User: The target is benzil reductase ((S)-benzoin forming).

Target sequence: MIPLRRILIWISGASAGLGAALAATIPFENAELVDISRRGGTPGAQHVAADLADPESWPLVDKDFRQRIEAGDPELVVFIHNAGTLTPLGSADRVDTQQYTRNVLLNSAAALVLGHSFLSALSGRNCEQHLIMVSSGAAMRPHEGEASYCAAKAGIDQWVRTVGLEQRHRSPGCRVISVSPGSIDTDMQAELRASSPDEVPVSQRFREMEALGQLAKPEIVARTIWSLLDRDLETGAVLHIRDVT

Starting nanobody: QVQLQESGGGLVQAGGSLRLSCAASGRTSSIKAMGWFRQAPGKEREFVATITFLLDTTYYTDSVKGRFTISRDNAKNTVYLQMNSLKPDDTAVYYCAAKESKWGSFLLPESYDYWGQGTQVTVSS

The two are predicted to dock like this:
């Protein structure tokens, strides 16, 4: 008889959009789910109240990783870093400085620091370990009006490649991957479609996609992301969800 | 330590069916996947099918897709390979394998830590 498995899952930004769909589609019964977000509200989740644009909140996340991992003897540990923001949209020379600084801290710095904290908390532990960074097509192609977002996602992808090289030499090691989920029907996508095409030209492309019914359902994308835990992927892989077959 | 016991091999006419079983015993809680490999005379051991234990994801080599089905029993340290529409080219010794390592491909024999003795499958024309 196989003993009951203790499964720990952290999802950043689990209360809306893809994050909520990920939380709702966990493929394990009785997993312990932690939402890392400002406000919480994810059904069945414990909550780490953290504004990831504020570096003073990052130690709270670090502490939660360490305490839950140390308090039990988990068999499976998963962190999906999904939190992000498009605010502010606009040319890099014309956006509000304070909003832009928060964007850089949230999208770029927090991702790398939380990734570091998660990996550090697992050092020397023998559990099965997964880190999934939610990326974007913006990592590979420039989008006017999204300069800091594009830079953040490109940085995440390269961080994943680098850390993957390091982790494949560990015993145990963490499988670290980056996945671009494609164009998903969410409120964030709707906000992007509502922006001016003069400042954010991709908004027109996404309006056309919406009119053609080409936006993916969050639940379908979430289930595909969960399937990556069992896919024949190497640590450090950077992929788009449509290329996973 | 894990021990693997295969059964179900034999002689069958082309178009026929066989069902292979592989029971795992010993320290089985660390097994990540179990699968089947085959080796025809003078050939290298090749991947046939595997099933993962985390999400029960299945993988098949192209030449057996639609004809072979890998499964496991829900209480289980046993995997099955249902082989339908058998062809003479399926003739080989079939080996059960179990993967404990987190690293390496599910499709490569080098990635598997424990092996059975093999069971002969012979498909006559």
């Amino acid at each position: 008889m196989i003993p009951l498995r203790r499964i720990l899952i952290w999802i950043s930004g689990a209360s809306a959009g893809l994050g909520a769909a990920l939380a709702a589609t966990i493929p394990f019964e009785n997993a312990e789910l932690v939402d890392i977000s400002r406000r919480g509200g994810t059904p069945g989740a414990q909550h780490v109240a953290a504004d990831l644009a504020d570096p003073e909140s990052w130690p709270l996340v670090d502490k939660d990783f360490r305490q839950r991992i140390e308090a039990g003897d988990p068999e499976l540990v998963v962190f999906i870093h999904n939190a992000g923001t498009l605010t502010p949209l606009g040319s890099a020379d014309r956006v509000d400085t304070q909003q832009y600084t928060r964007n850089v801290l949230l999208n770029s710095a927090a991702a790398l620091v939380l990734g570091h904290s998660f990996l550090s908390a697992l050092s020397g532990r023998n559990c099965e370990q997964h880190l999934i960074m939610v990326s974007s097509g913006a990592a590979m192609r420039p989008h006017e009006g999204e300069a800091s977002y594009c830079a953040a996602k490109a940085g995440i992808d390269q961080w994943v490649r680098t850390v993957g090289l390091e982790q494949r030499h560990r015993s145990p090691g963490c499988r670290v991957i980056s996945v671009s989920p494609g164009s998903i029907d969410t409120d964030m996508q709707a906000e992007l479609r509502a922006s001016s095409p003069d400042e954010v030209p991709v908004s027109q492309r996404f309006r056309e996609m919406e009119a053609l019914g080409q936006l993916a359902k969050p639940e379908i994308v979430a289930r595909t992301i969960w399937s990556l835990l069992d896919r024949d992927l190497e640590t450090g892989a950077v992929l788009h969800i449509r290329d996973v077959t | 330590q894990v021990q693997l016991q295969e059964s179900g091999g034999g002689l069958v006419q082309a178009g026929g069916s066989l069902r292979l079983s592989c029971a795992a015993s010993g320290r089985t809680s660390s097994i990540k996947a179990m699968g089947w490999f085959r080796q025809a005379p003078g050939k290298e051991r090749e991947f046939v099918a595997t099933i993962t234990f985390l999400l029960d994801t299945t993988y098949y080599t192209d030449s057996v897709k639609g004809r072979f089905t890998i499964s496991r029993d829900n209480a289980k340290n046993t995997v099955y390979l249902q082989m339908n529409s058998l062809k003479p080219d399926d003739t080989a010794v079939y080996y059960c394998a179990a993967k404990e390592s987190k690293w390496g491909s599910f499709l490569l024999p080098e990635s598997y830590d424990y092996w059975g003795q093999g069971t002969q499958v012979t498909v006559s024309s």

Advisor: The structures and binding effects here are all model predictions, so experiments might show something different.

User: Numbering each chain sequentially, what do L54→V and Y59→G in the binder's CDR2 do?

Advisor: They are predicted to weaken binding greatly. In the starting design, L54 rests against target F28, L229 and D230, while Y59 hydrogen-bonds to the backbone of target D230 and D232. The variant has no reliable docking geometry, perhaps because both side chains lose reach. The starting design remains the incumbent.

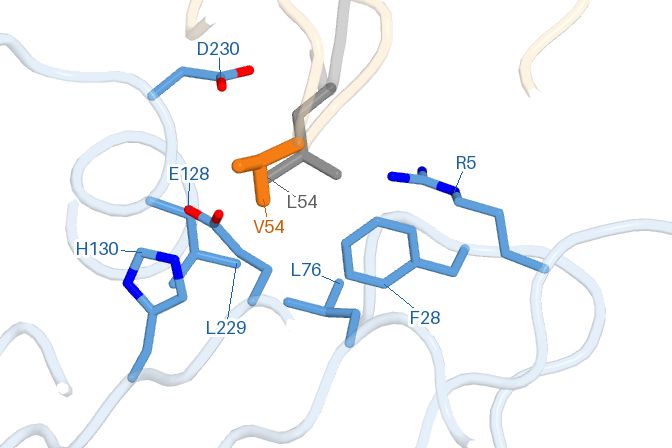
L54→V near target F28, L229 and D230, with the old side chain gray, the new one orange and target residues blue. Throughout, dashed lines are the polar contacts of just the one model drawn; the text counts only contacts that most of the models share.

User: What about T52→R in CDR2, with S105→A and F106→M in CDR3?

Advisor: This variant ranks lower. T52 hydrogen-bonds to target D230; arginine bonds to that residue's backbone but brings positive charge near target R175. Alanine loses serine's hydrogen bond to target D232, while methionine preserves phenylalanine's contacts there. Repulsion and the lost bond could both contribute.

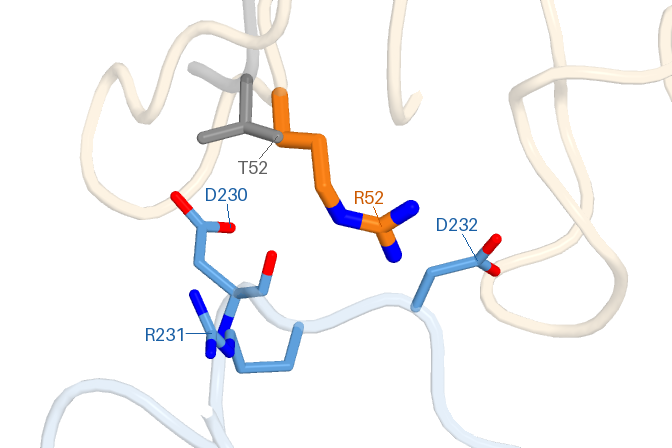
T52→R beside target D230, R231 and D232.

User: And W103→L with F106→Y, both in CDR3?

Advisor: The modelled interaction gets much stronger, making this the incumbent. Tryptophan touches target G173 and T235, whereas leucine also reaches R168 and R175, suggesting that the smaller side chain fits better. Y106 keeps the backbone hydrogen bond to target D232, and binder K102 gains a salt bridge to target E128. Neither substitution can be credited alone.

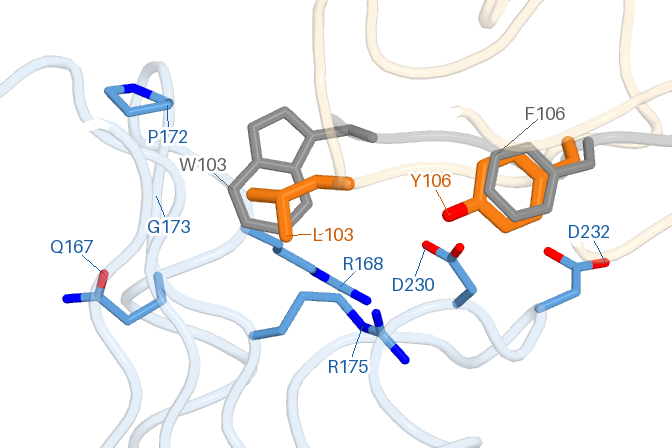
W103→L and F106→Y with target R168, G173, R175 and D232.

User: How do L54→P and Y59→D fare?

Advisor: They rank far below the incumbent, where L54 lies against hydrophobic target residues F28, L76 and L229. No dependable pose emerges. Proline may distort CDR2, and aspartate would put negative charge near target D230 and D232.

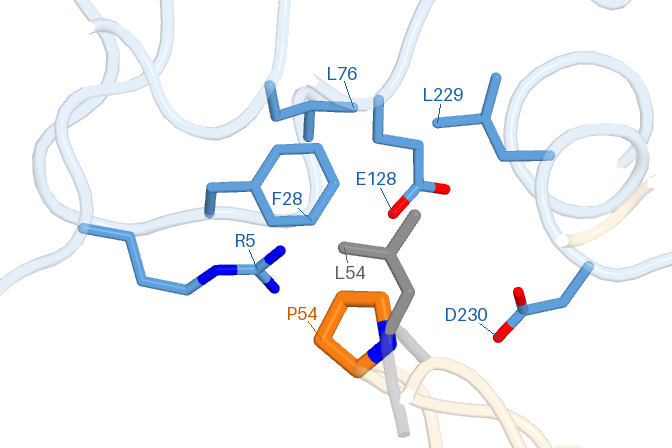
L54→P laid onto the incumbent's pose, near target F28, L76 and L229.

User: What happens with Y59→N and L103→H?

Advisor: The pair is predicted to be very harmful. Asparagine makes no lasting contact, giving up tyrosine's hydrogen bonds. Histidine bonds to the backbone of target P172 but retains only T235 among leucine's packing partners. That bond apparently cannot offset the losses.

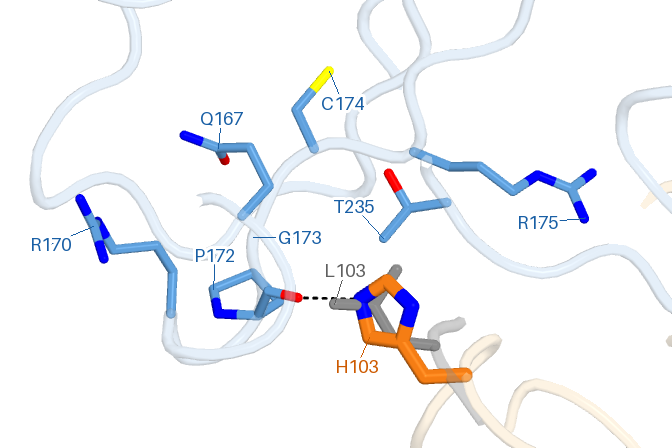
L103→H among target P172, G173, R175 and T235.

User: Suppose L54→V comes with Y59→I?

Advisor: Predicted binding is much weaker, and the binder cannot be placed with confidence. Both replacements are hydrophobic, but valine is shorter than leucine and isoleucine lacks tyrosine's hydroxyl, so hydrophobicity alone seems insufficient.

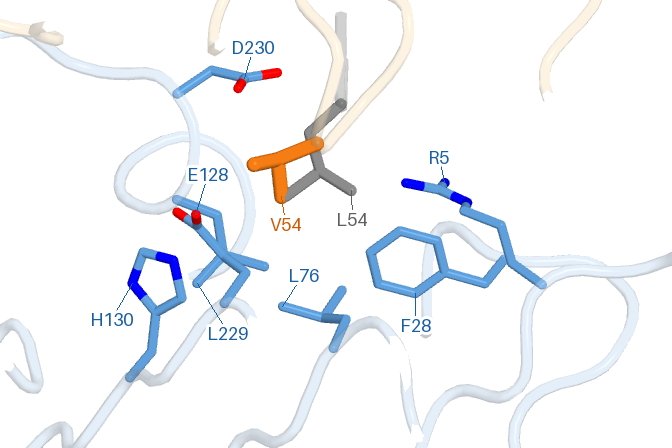
L54→V near target F28, L76 and L229.

User: What about T52→I and Y59→L?

Advisor: The variant ranks far lower. Isoleucine still touches target D230 but loses threonine's hydrogen bond, and leucine holds none of tyrosine's contacts. Binder T57 picks up a bond to target D230, yet L103 loses target R168 and R175. Removing both hydroxyls from this polar patch is a plausible cause.

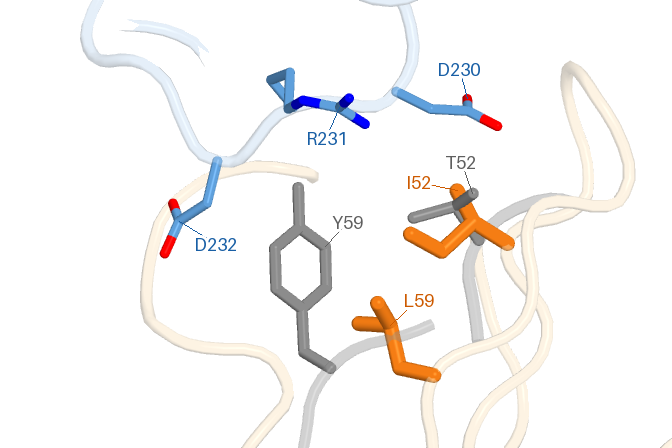
T52→I and Y59→L beside target D230, R231 and D232.

User: In CDR3, what do L103→F and Y106→D do?

Advisor: They are predicted to weaken binding sharply, leaving no trustworthy pose. Phenylalanine may be too bulky for leucine's site, and aspartate would replace a ring lying against target D232 with a repelling charge.

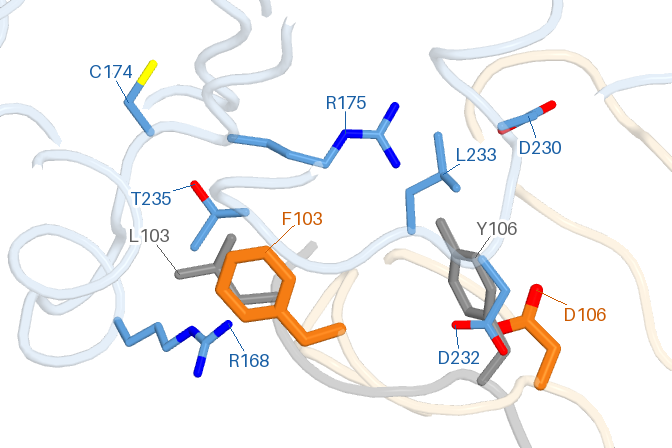
L103→F and Y106→D with target R168, R175, D232 and T235.

User: And L55→R with T57→A in CDR2?

Advisor: This ranks much lower. In the incumbent, L55 nestles against target P27, F28 and D230, while T57 only grazes D230. A long, charged arginine may suit that partly nonpolar surface poorly, though the variant's placement is too uncertain to tell.

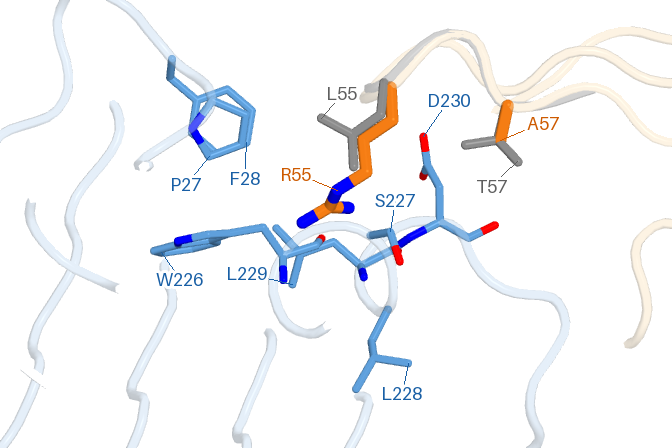
L55→R and T57→A laid onto the incumbent's pose, near target P27, F28 and D230.

User: How about S101→V and S105→G in CDR3?

Advisor: The modelled interaction gets weaker. Position 101 only brushes the target either way, and glycine bonds to target D232 through its backbone in place of serine's hydroxyl. The binder shifts, and its K102 loses the salt bridge to target E128. Added loop flexibility may be involved.

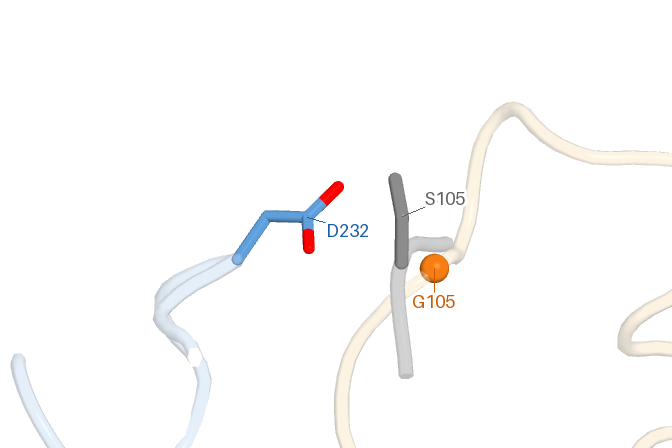
S105→G beside target D232.

User: What follows from L54→I, L103→T and Y106→K?

Advisor: Together they are predicted to be harmful. Lysine forms a salt bridge with target D232, but the binder repositions and its Y59 loses hold of target D230 and D232. Threonine exchanges leucine's broad packing for target E234, and isoleucine trades target L76 for E128. These changes seem to outweigh the new charge pair.

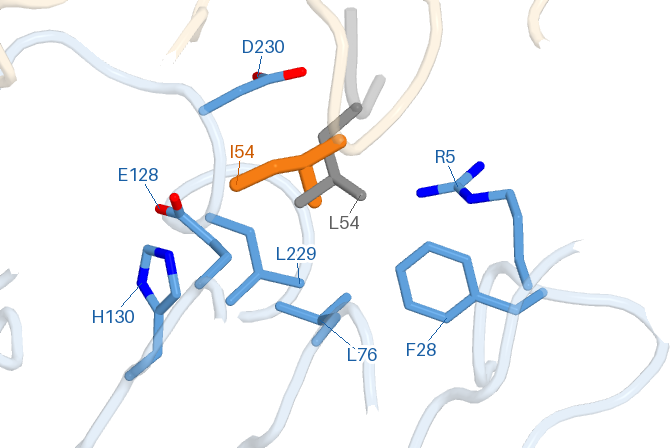
L54→I near target F28, L76, E128 and L229.

User: What about K102→V and G104→D in CDR3?

Advisor: They are predicted to strengthen binding, and this variant becomes the incumbent. Lysine's salt bridges to target E128 and D230 disappear, but valine sits against target strand residues E128 and R175, with its backbone bonding to R175. Binder L103 gains a backbone-to-backbone bond with target T235, and binder T57 bonds to target D230. D104 only skims target L233 and E234. Better seating of the loop may explain the gain, with either substitution or both responsible.

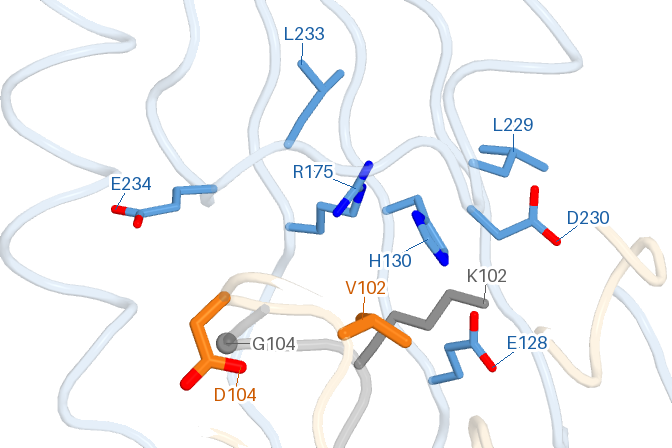
K102→V and G104→D with target E128, R175, L233 and E234.

User: And D56→G in CDR2, with E100→V and S111→N in CDR3?

Advisor: This variant ranks higher and takes over as incumbent. The contacts do not explain why: position 56 hardly meets the target, and 100 and 111 make no persistent contact before or after. Removing negative charge near target D230 is one possibility.

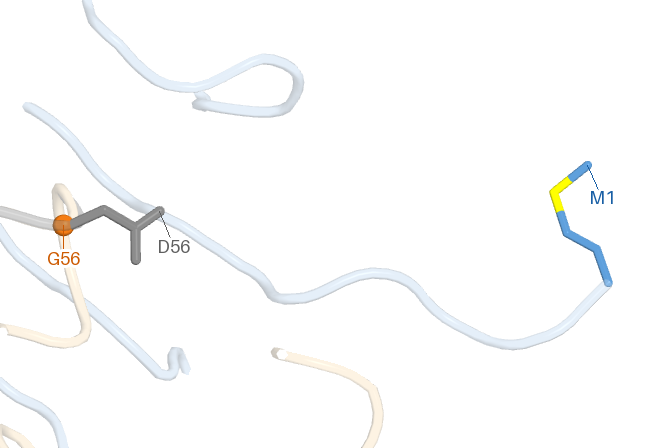
D56→G near target M1.

User: What do L103→Q, S105→G and L107→I in CDR3 do?

Advisor: Modelled binding weakens. Glutamine adds a bond to the backbone of target R170 but loses packing against R168, C174 and R175. Glycine swaps serine's bond to target D232 for backbone bonds to L233 and E234, while position 107 still touches D232. The new bonds apparently do not repay what is lost.

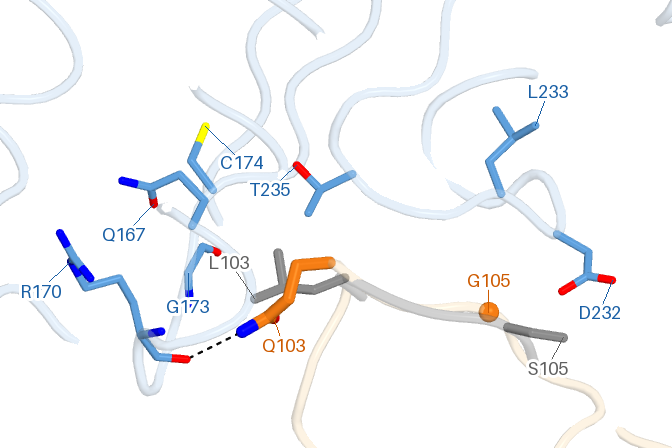
L103→Q and S105→G with target R170, D232, L233 and T235.

User: How do L55→Y and D104→E fare?

Advisor: They are predicted to be severely harmful, with no convincing bound arrangement. L55 fits against target P27, F28, S227 and D230, where tyrosine may be too large. D104 makes only glancing contact, but a role for glutamate cannot be excluded.

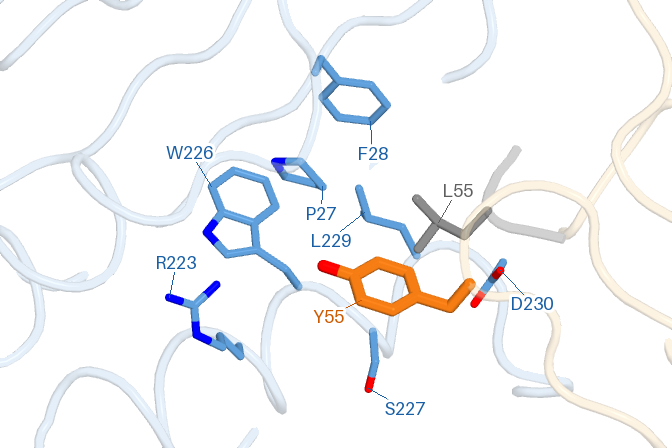
L55→Y near target P27, F28, S227 and D230.

User: Which design ranks highest overall?

Advisor: The incumbent carrying D56→G, E100→V, K102→V, W103→L, G104→D, F106→Y and S111→N. It ranks far above the start, and its interface is predicted with confidence.

Final sequence: QVQLQESGGGLVQAGGSLRLSCAASGRTSSIKAMGWFRQAPGKEREFVATITFLLGTTYYTDSVKGRFTISRDNAKNTVYLQMNSLKPDDTAVYYCAAKVSVLDSYLLPENYDYWGQGTQVTVSS

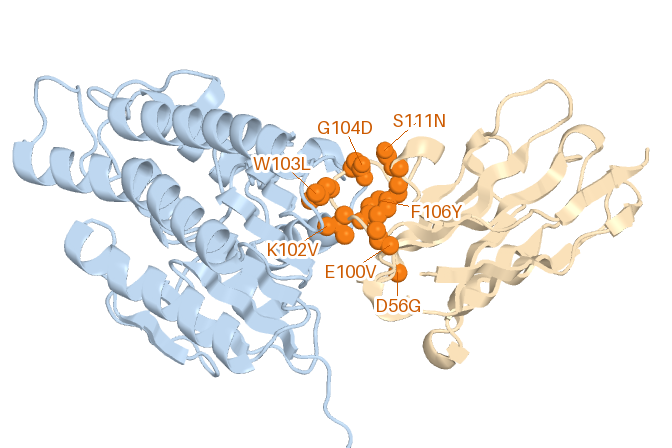
The final complex, with the target pale blue, the binder pale orange and side chains that differ from the start as orange spheres.

User: What does this target want from a binder?

Advisor: The predictions favor neutral hydrogen-bonding groups around target D230 and D232: binder T52 and T57 at the former, and Y59, S105 and the backbone of Y106 at the latter. They also favor leucines at binder 54 and 55, against the hydrophobic surface around target F28. In CDR3, they favor moderately sized aliphatic side chains, V102 and L103, which pack around target R175 while their backbones bond to target R175 and T235.

They argue against replacing binder Y59, putting bulky or charged residues at 55, using aromatic or polar residues at 103, and removing the hydroxyl at 52 or 105. Because every variant combines substitutions, each preference for a single position remains an inference.